# Reshaping a minibinder against a deaminase, side chain by side chain

A methionine sat at the heart of the site, its long, oily side chain surrounded by a hydrophobic patch with charged residues at the edges. It belonged to the target, a metazoan CMP/dCMP-type deaminase domain-containing protein. Every structure and change in binding described here was computed, not measured.

Target sequence: MAYEKYMAEAFVEARNALSAGEVPVGCVFVYNEDIIARGGNEVNATKNATRHAEFICIDQVLEYCKNENLSANEVFREISVVVTVEPCIMCSAALHDLKVKEIVYGCANDRFGGKTVVDVPKVIGYSLNIIGGIRADEAMELLKDFYKGENPSAPIAKSKR

Starting binder: DDDDRRKKLLEKAVLIFIKFLKNGDDDDDEKEIEELAKEFEDEDYKEYFKEAFREVRRIRRRR

This is the structural model for those sequences.
Amino acid sequence: MAYEKYMAEAFVEARNALSAGEVPVGCVFVYNEDIIARGGNEVNATKNATRHAEFICIDQVLEYCKNENLSANEVFREISVVVTVEPCIMCSAALHDLKVKEIVYGCANDRFGGKTVVDVPKVIGYSLNIIGGIRADEAMELLKDFYKGENPSAPIAKSKR
Amino acid sequence: DDDDRRKKLLEKAVLIFIKFLKNGDDDDDEKEIEELAKEFEDEDYKEYFKEAFREVRRIRRRR
Repeated sequence: MAYEKYMAEAFVEARNALSAGEVPVGCVFVYNEDIIARGGNEVNATKNATRHAEFICIDQVLEYCKNENLSANEVFREISVVVTVEPCIMCSAALHDLKVKEIVYGCANDRFGGKTVVDVPKVIGYSLNIIGGIRADEAMELLKDFYKGENPSAPIAKSKR
Repeated sequence: DDDDRRKKLLEKAVLIFIKFLKNGDDDDDEKEIEELAKEFEDEDYKEYFKEAFREVRRIRRRR
């Protein structure tokens, strides 16, 4: 199961984000069975609400294409996006426009989800291969840990230890 | 209700993002998103839409 292997690496990035005080969302972009981009949420670090793991990976693919003298459009069409949490509406719209090969996600995004809150494929009349539920319980538990614990934006003081 | 209203506003945002990605006008579409953002009382949504448009514009320009 190739998705499980790549989801494991997405979880590494999600846990790194958690340790950095970010919402624990992690992502890898896979091109020809290689991970060519990886990252986690950087919203708090950059003070930019849209610095989601997916866009950090998009930036890395664009740089990869530039450095390798490859067509970005051709590369994105062969990318499998593997992310621990359902892409938000912005990320979903961008990934559909880039025509990525597929989107594989863990748990739902109840606030901004680009499949479960807004059915972006239905709104735009175009769909990609989208697979949810890969290690979804584990992804949800990471989100719960973030909101119970050391969330820098939470009104509750961090616990010592 | 508030959930239905929020969902419809988010759907409009998706349509604006897609229109802009295909053949939009930077100034007109940015203004449209900013007006849409005013429909939300939650500051997180307003900030989200402002930054989202910048990211979409940046991707459009690089491809």

The 63-residue binder met the target mainly through its first and third helices. Each mutant was made from the incumbent, the best design so far, and compared with it. All substitutions were in the binder.

## 1. Leu21 to Phe, Tyr48 to Trp, Glu51 to Gln

Neither this mutant nor the incumbent was predicted to be the better binder, so the starting design stayed. Trp48 still packed against target Thr50 and Ile89, but gave up Cys88, Phe112 and a hydrogen bond to the Met90 backbone. New contacts may have compensated: Phe21 reached target Ala94, and Gln51 hydrogen-bonded to the backbone of target Ala49.

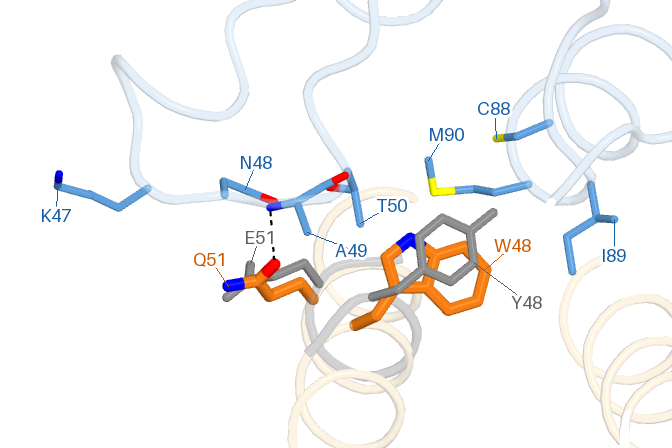
Tyr48 to Trp and Glu51 to Gln, with old side chains gray, new ones orange, and target residues including Ala49, Thr50 and Met90 blue. In every panel, a dashed line is a polar contact in that particular model; the text counts only contacts that most of the models share.

## 2. Lys7 to Trp, Tyr48 to Gln

With these substitutions, predicted engagement was impaired. The mutant could not be placed reliably, leaving its contacts unknown. Losing the ring that lay against target Cys88, Ile89 and Phe112 was a plausible cause, though Trp7 could also have interfered.

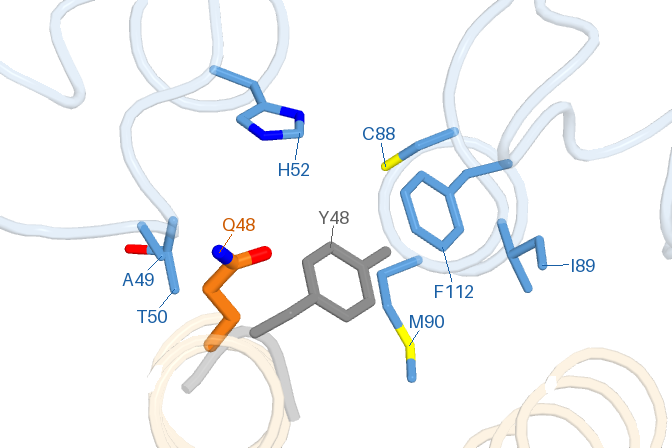
Tyr48 to Gln, with target Thr50, Cys88, Ile89, Met90 and Phe112.

## 3. Leu10 to Trp, Asp44 to Tyr, Arg62 to Met

This trio appeared inconsequential for predicted binding and was not kept. Salt bridges to target Arg111 and Asp59 disappeared, while Trp10 added target Met90 and Tyr44 leaned on target Ala49 and Phe112. Extra packing may have balanced the lost charge pairs.

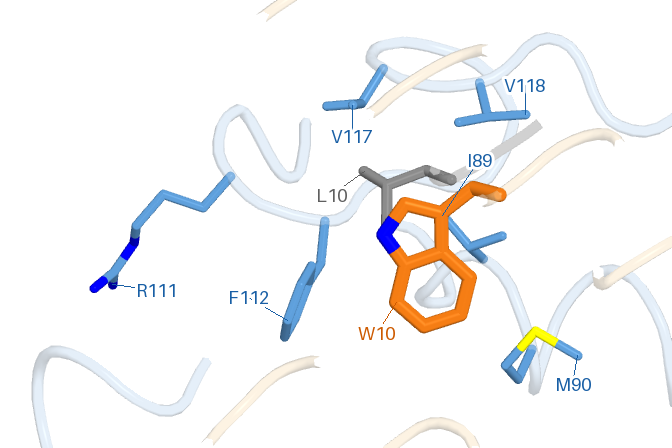
Leu10 to Trp, with target Ile89, Met90, Phe112 and Val118.

## 4. Glu11 to Ser, Tyr48 to Glu

The mutant was predicted to engage the target less strongly than the incumbent did. No trustworthy pose emerged, but a carboxylate would probably be costly to bury where the tyrosine ring had been. Ser11's share could not be separated out.

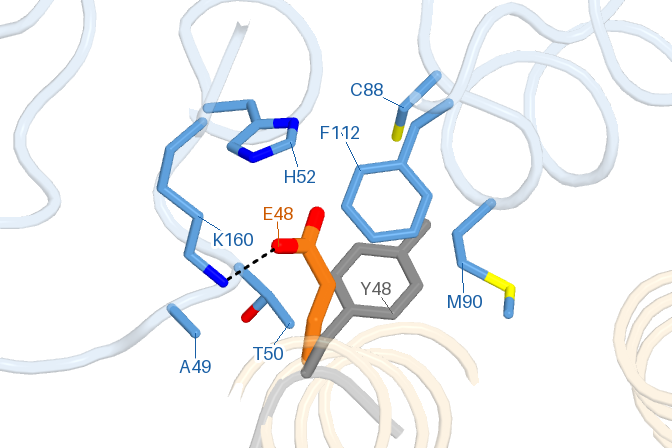
Tyr48 to Glu, with target Thr50, Cys88, Met90 and Phe112.

## 5. Glu47 to Gln, Glu55 to Leu

Between mutant and incumbent, the prediction favored neither, and the incumbent remained. Position 47 only grazed target Ala49 in either form. Leu55 lost the salt bridge to target Arg51 but still touched target Phe55, suggesting that this charge pair was dispensable.

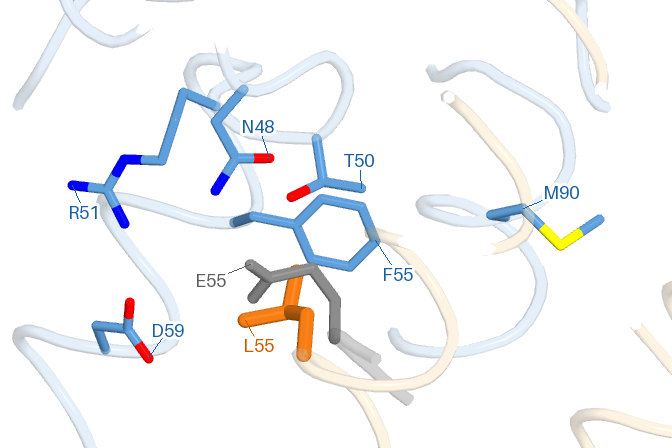
Glu55 to Leu, with target Arg51, Phe55 and Met90.

## 6. Lys7 to Phe, Ile18 to Leu

Taking on this pair was expected to weaken the binder's hold. Lys7 had brushed target Val117 and Val118, while Ile18 had rested on target Ala93 and Ile124. The mutant's placement was too uncertain for contacts to explain the decline.

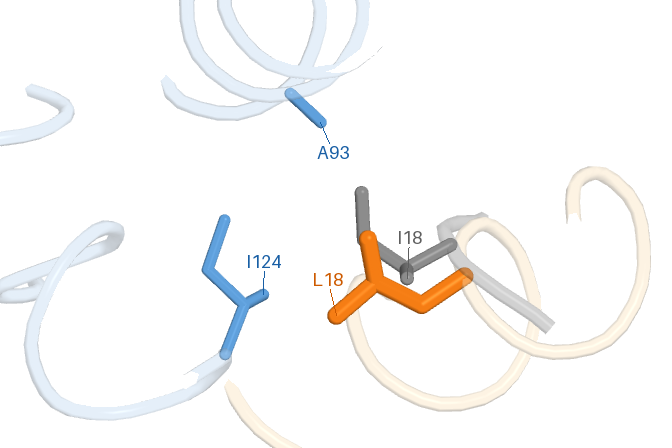
Ile18 to Leu, overlaid on the incumbent's pose, with target Ala93 and Ile124.

## 7. Ile59 to Leu

This substitution appeared beneficial to predicted binding, and the mutant became the incumbent. On the third helix, Leu59 kept target Phe55 but let go of target Ile58. Elsewhere, binder Phe17 gained target Ile89, and binder Glu55 packed against target Arg51. Moving the side chain's branch point may have let the helices settle better, and leucine also generally favors a helix more than isoleucine does.

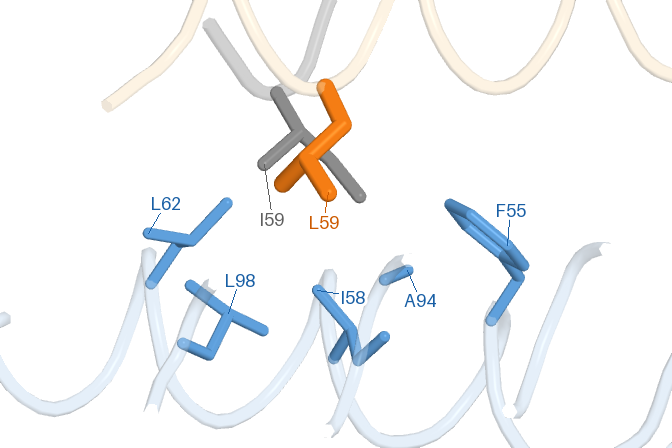
Ile59 to Leu, with target Phe55, Ile58, Ala94 and Leu98.

## 8. Glu51 to Phe, Glu55 to Phe, Arg58 to His

As modelled, this mutant engaged the target far less strongly than the incumbent. Phe55 of the binder found new packing, but the salt bridge to target Arg51 vanished, and His58 offered target Asp59 a hydrogen bond in place of a charge pair. Binder Tyr48 also lost target Thr50 and Ile89, hinting that the new rings disturbed their neighbors.

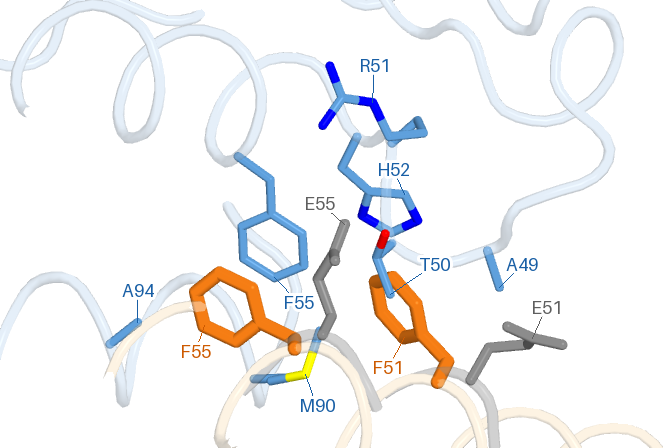
Glu55 to Phe and Glu51 to Phe, with target Thr50, Arg51, Phe55 and Met90.

## 9. Asp42 to Leu

Of the two designs, the incumbent was by far the better predicted binder. Asp42, in the loop before the third helix, had formed a salt bridge with target Arg111, which leucine could not replace. The mutant had no dependable pose, so the loss could have reflected that missing bridge, an altered loop, or both.

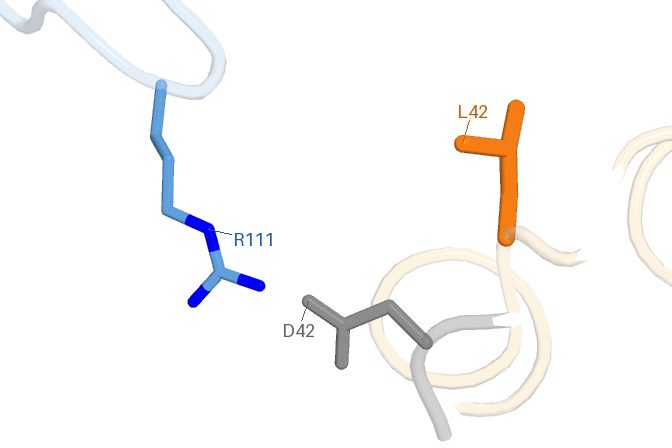
Asp42 to Leu, overlaid on the incumbent's pose, with target Arg111.

## 10. Glu11 to Arg, Val56 to Leu

With this pair, predicted engagement was enhanced, and both were carried forward. Val56 had scarcely reached target Met90, whereas the longer Leu56 packed against it and target Phe55. Arg11 touched target Val123, as glutamate had. Better filling of the hydrophobic center seemed the likelier explanation, although neither substitution was tested alone.

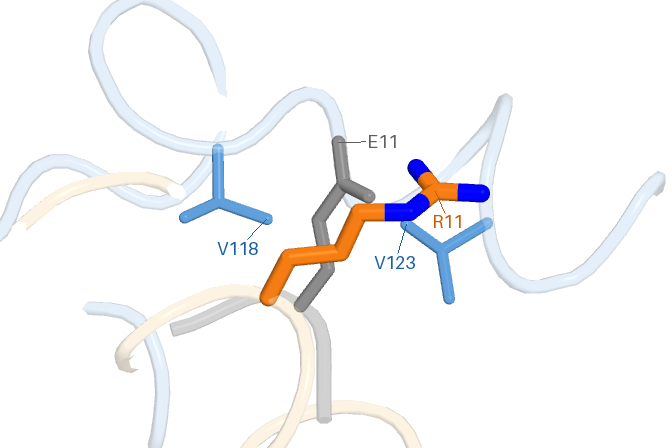
Glu11 to Arg, with target Val118 and Val123.

## 11. Ile18 to Met, Glu51 to Asp, Arg63 to Leu

Together these appeared helpful to computed binding, and all three joined the incumbent. Met18 kept isoleucine's partners and added target Asp97. Asp51 nestled against the target's Asn48 to Thr50 loop, making backbone hydrogen bonds. Leu63 traded a salt bridge with target Asp97 for hydrophobic contact with target Leu98. Any of them could have contributed.

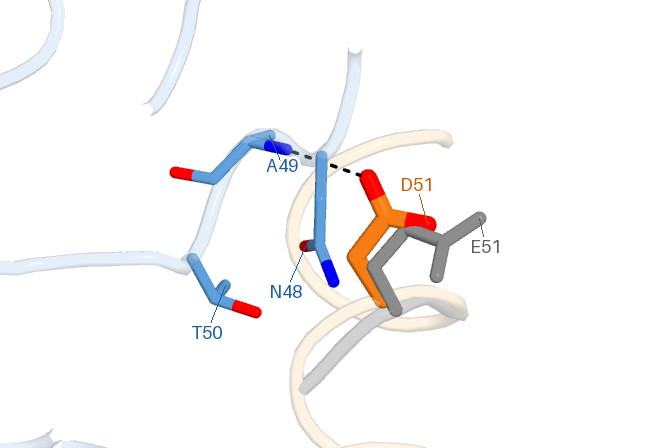
Glu51 to Asp, with target Asn48, Ala49 and Thr50.

## 12. Asp44 to Glu, Arg62 to Lys

The mutant was predicted to bind about as strongly as the incumbent and was set aside. The longer Glu44 turned a glancing contact with target Arg111 into a salt bridge, while Lys62 reproduced arginine's contacts with target Asp59 and Leu62. Both charges were conserved, which may explain the tie.

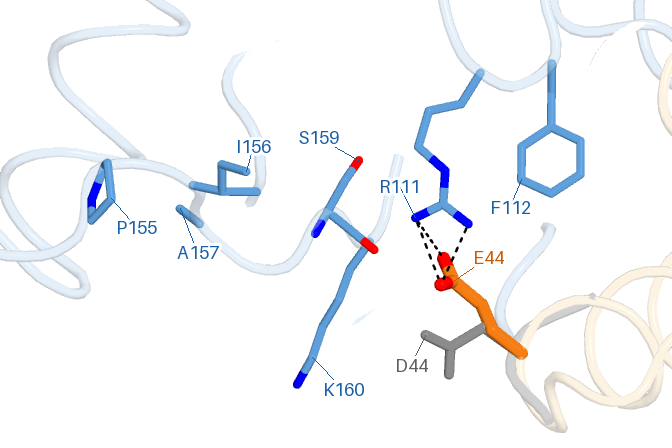
Asp44 to Glu, with target residues including Arg111 and Phe112.

## 13. Glu55 to Gln, Arg62 to Leu

Neither design emerged as the better predicted binder, so the incumbent stood. Gln55 replaced a salt bridge with hydrogen bonds to target Arg51 and the Thr50 backbone. The new leucine lost target Asp59 but kept target Leu62. Neutral contacts apparently sufficed here.

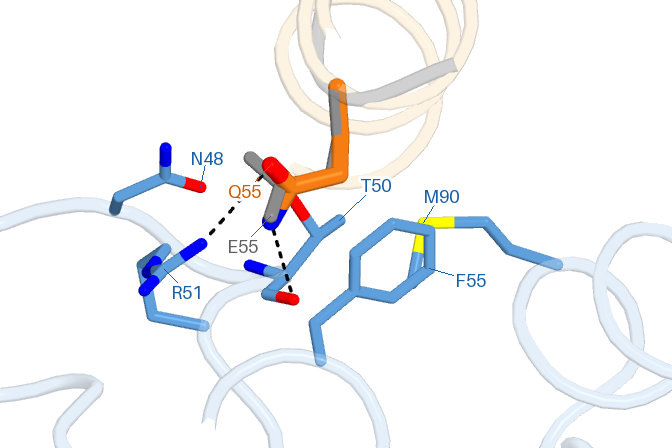
Glu55 to Gln, with target Thr50, Arg51, Phe55 and Met90.

## 14. Met18 to Phe, Asp44 to Glu

Predicted engagement was preserved with this pair, which was not adopted. Phe18 reached target His96 and Tyr126, and Glu44 again paired with target Arg111. However, binder positions 17 and 18 both lost target Ala93, possibly cancelling those gains.

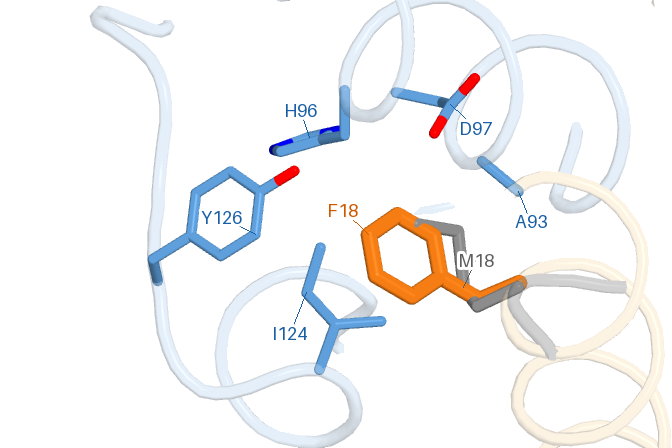
Met18 to Phe, with target Ala93, His96, Asp97, Ile124 and Tyr126.

## 15. Lys7 to Gln, Phe20 to Val

These substitutions appeared beneficial to modelled binding and were kept. Where lysine had simply rested on target Val117, the Gln7 amide hydrogen-bonded to its backbone. Binder Tyr45 gained a bond to the backbone of target Arg111, and binder Leu10 and Val14 exchanged target Ile89 for Val117 and Val118, respectively. Position 20 made no lasting target contact before or after, but could have influenced how the helix sat.

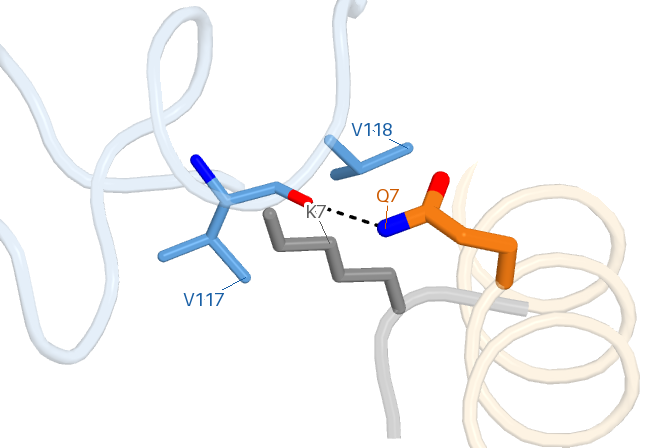
Lys7 to Gln, with target Val117 and Val118.

## 16. Glu55 to Gln, Leu56 to Tyr, Arg58 to Gln

This mutant was predicted to engage far less strongly than the incumbent. Tyr56 hydrogen-bonded to the backbone of target Met90 but lost target Phe55, Gln58 gave up the salt bridge to target Asp59, and the first helix shed contacts. Since Gln55 had been tolerated earlier, suspicion fell on the bulky tyrosine or the missing arginine.

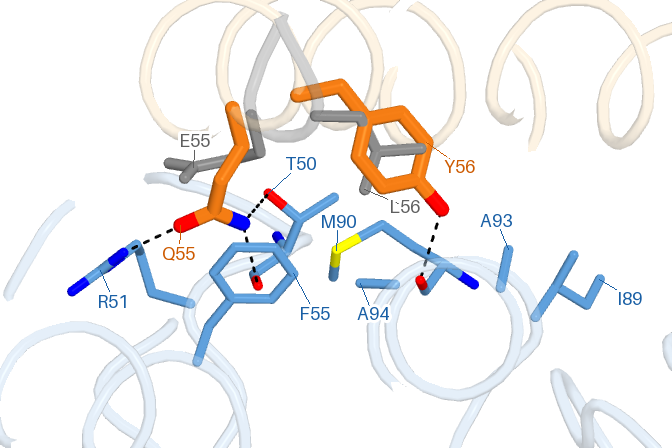
Glu55 to Gln and Leu56 to Tyr, with target Arg51, Phe55, Met90 and Ala94.

## The resulting design

Mutant 15 was the best overall, with predicted binding far better than the start. It carried Gln7, Arg11, Met18, Val20, Asp51, Leu56, Leu59 and Leu63. Its interface was confidently modelled, although Asp51's earlier loop contacts were absent.

Final sequence: DDDDRRQKLLRKAVLIFMKVLKNGDDDDDEKEIEELAKEFEDEDYKEYFKDAFRELRRLRRRL

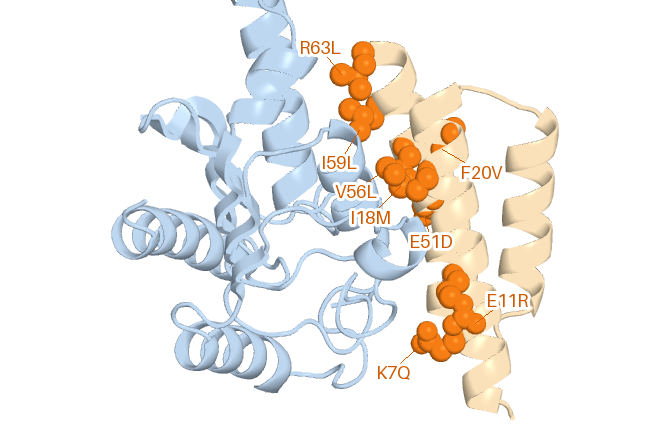
The final complex, with the target pale blue, the binder pale orange, and side chains that differ from the start as orange spheres.

## What this target wanted

The predictions favored a well-fitted hydrophobic center: binder Leu56 and Leu59 against target Phe55, and binder Phe17 and Leu56 against target Met90. Along the first helix, nonpolar side chains at 10, 14, 15 and 18 covered the target's Val117 to Ile124 stretch. Binder position 48 appeared to need an aromatic ring, since the tryptophan mutant held level while the glutamine and glutamate mutants fell, each alongside other substitutions.

At the edges, the clearest preference was for keeping binder Asp42 opposite target Arg111. Binder Arg58 also looked worth retaining opposite target Asp59, as both triple mutants lacking it fared far worse. Position 7 suited a hydrogen-bonding glutamine, while 44, 55 and 62 could lose their charges. The predictions argued against leucine at 42 and, less certainly because those changes never came alone, against aromatic rings at binder positions 7, 51, 55 and 56.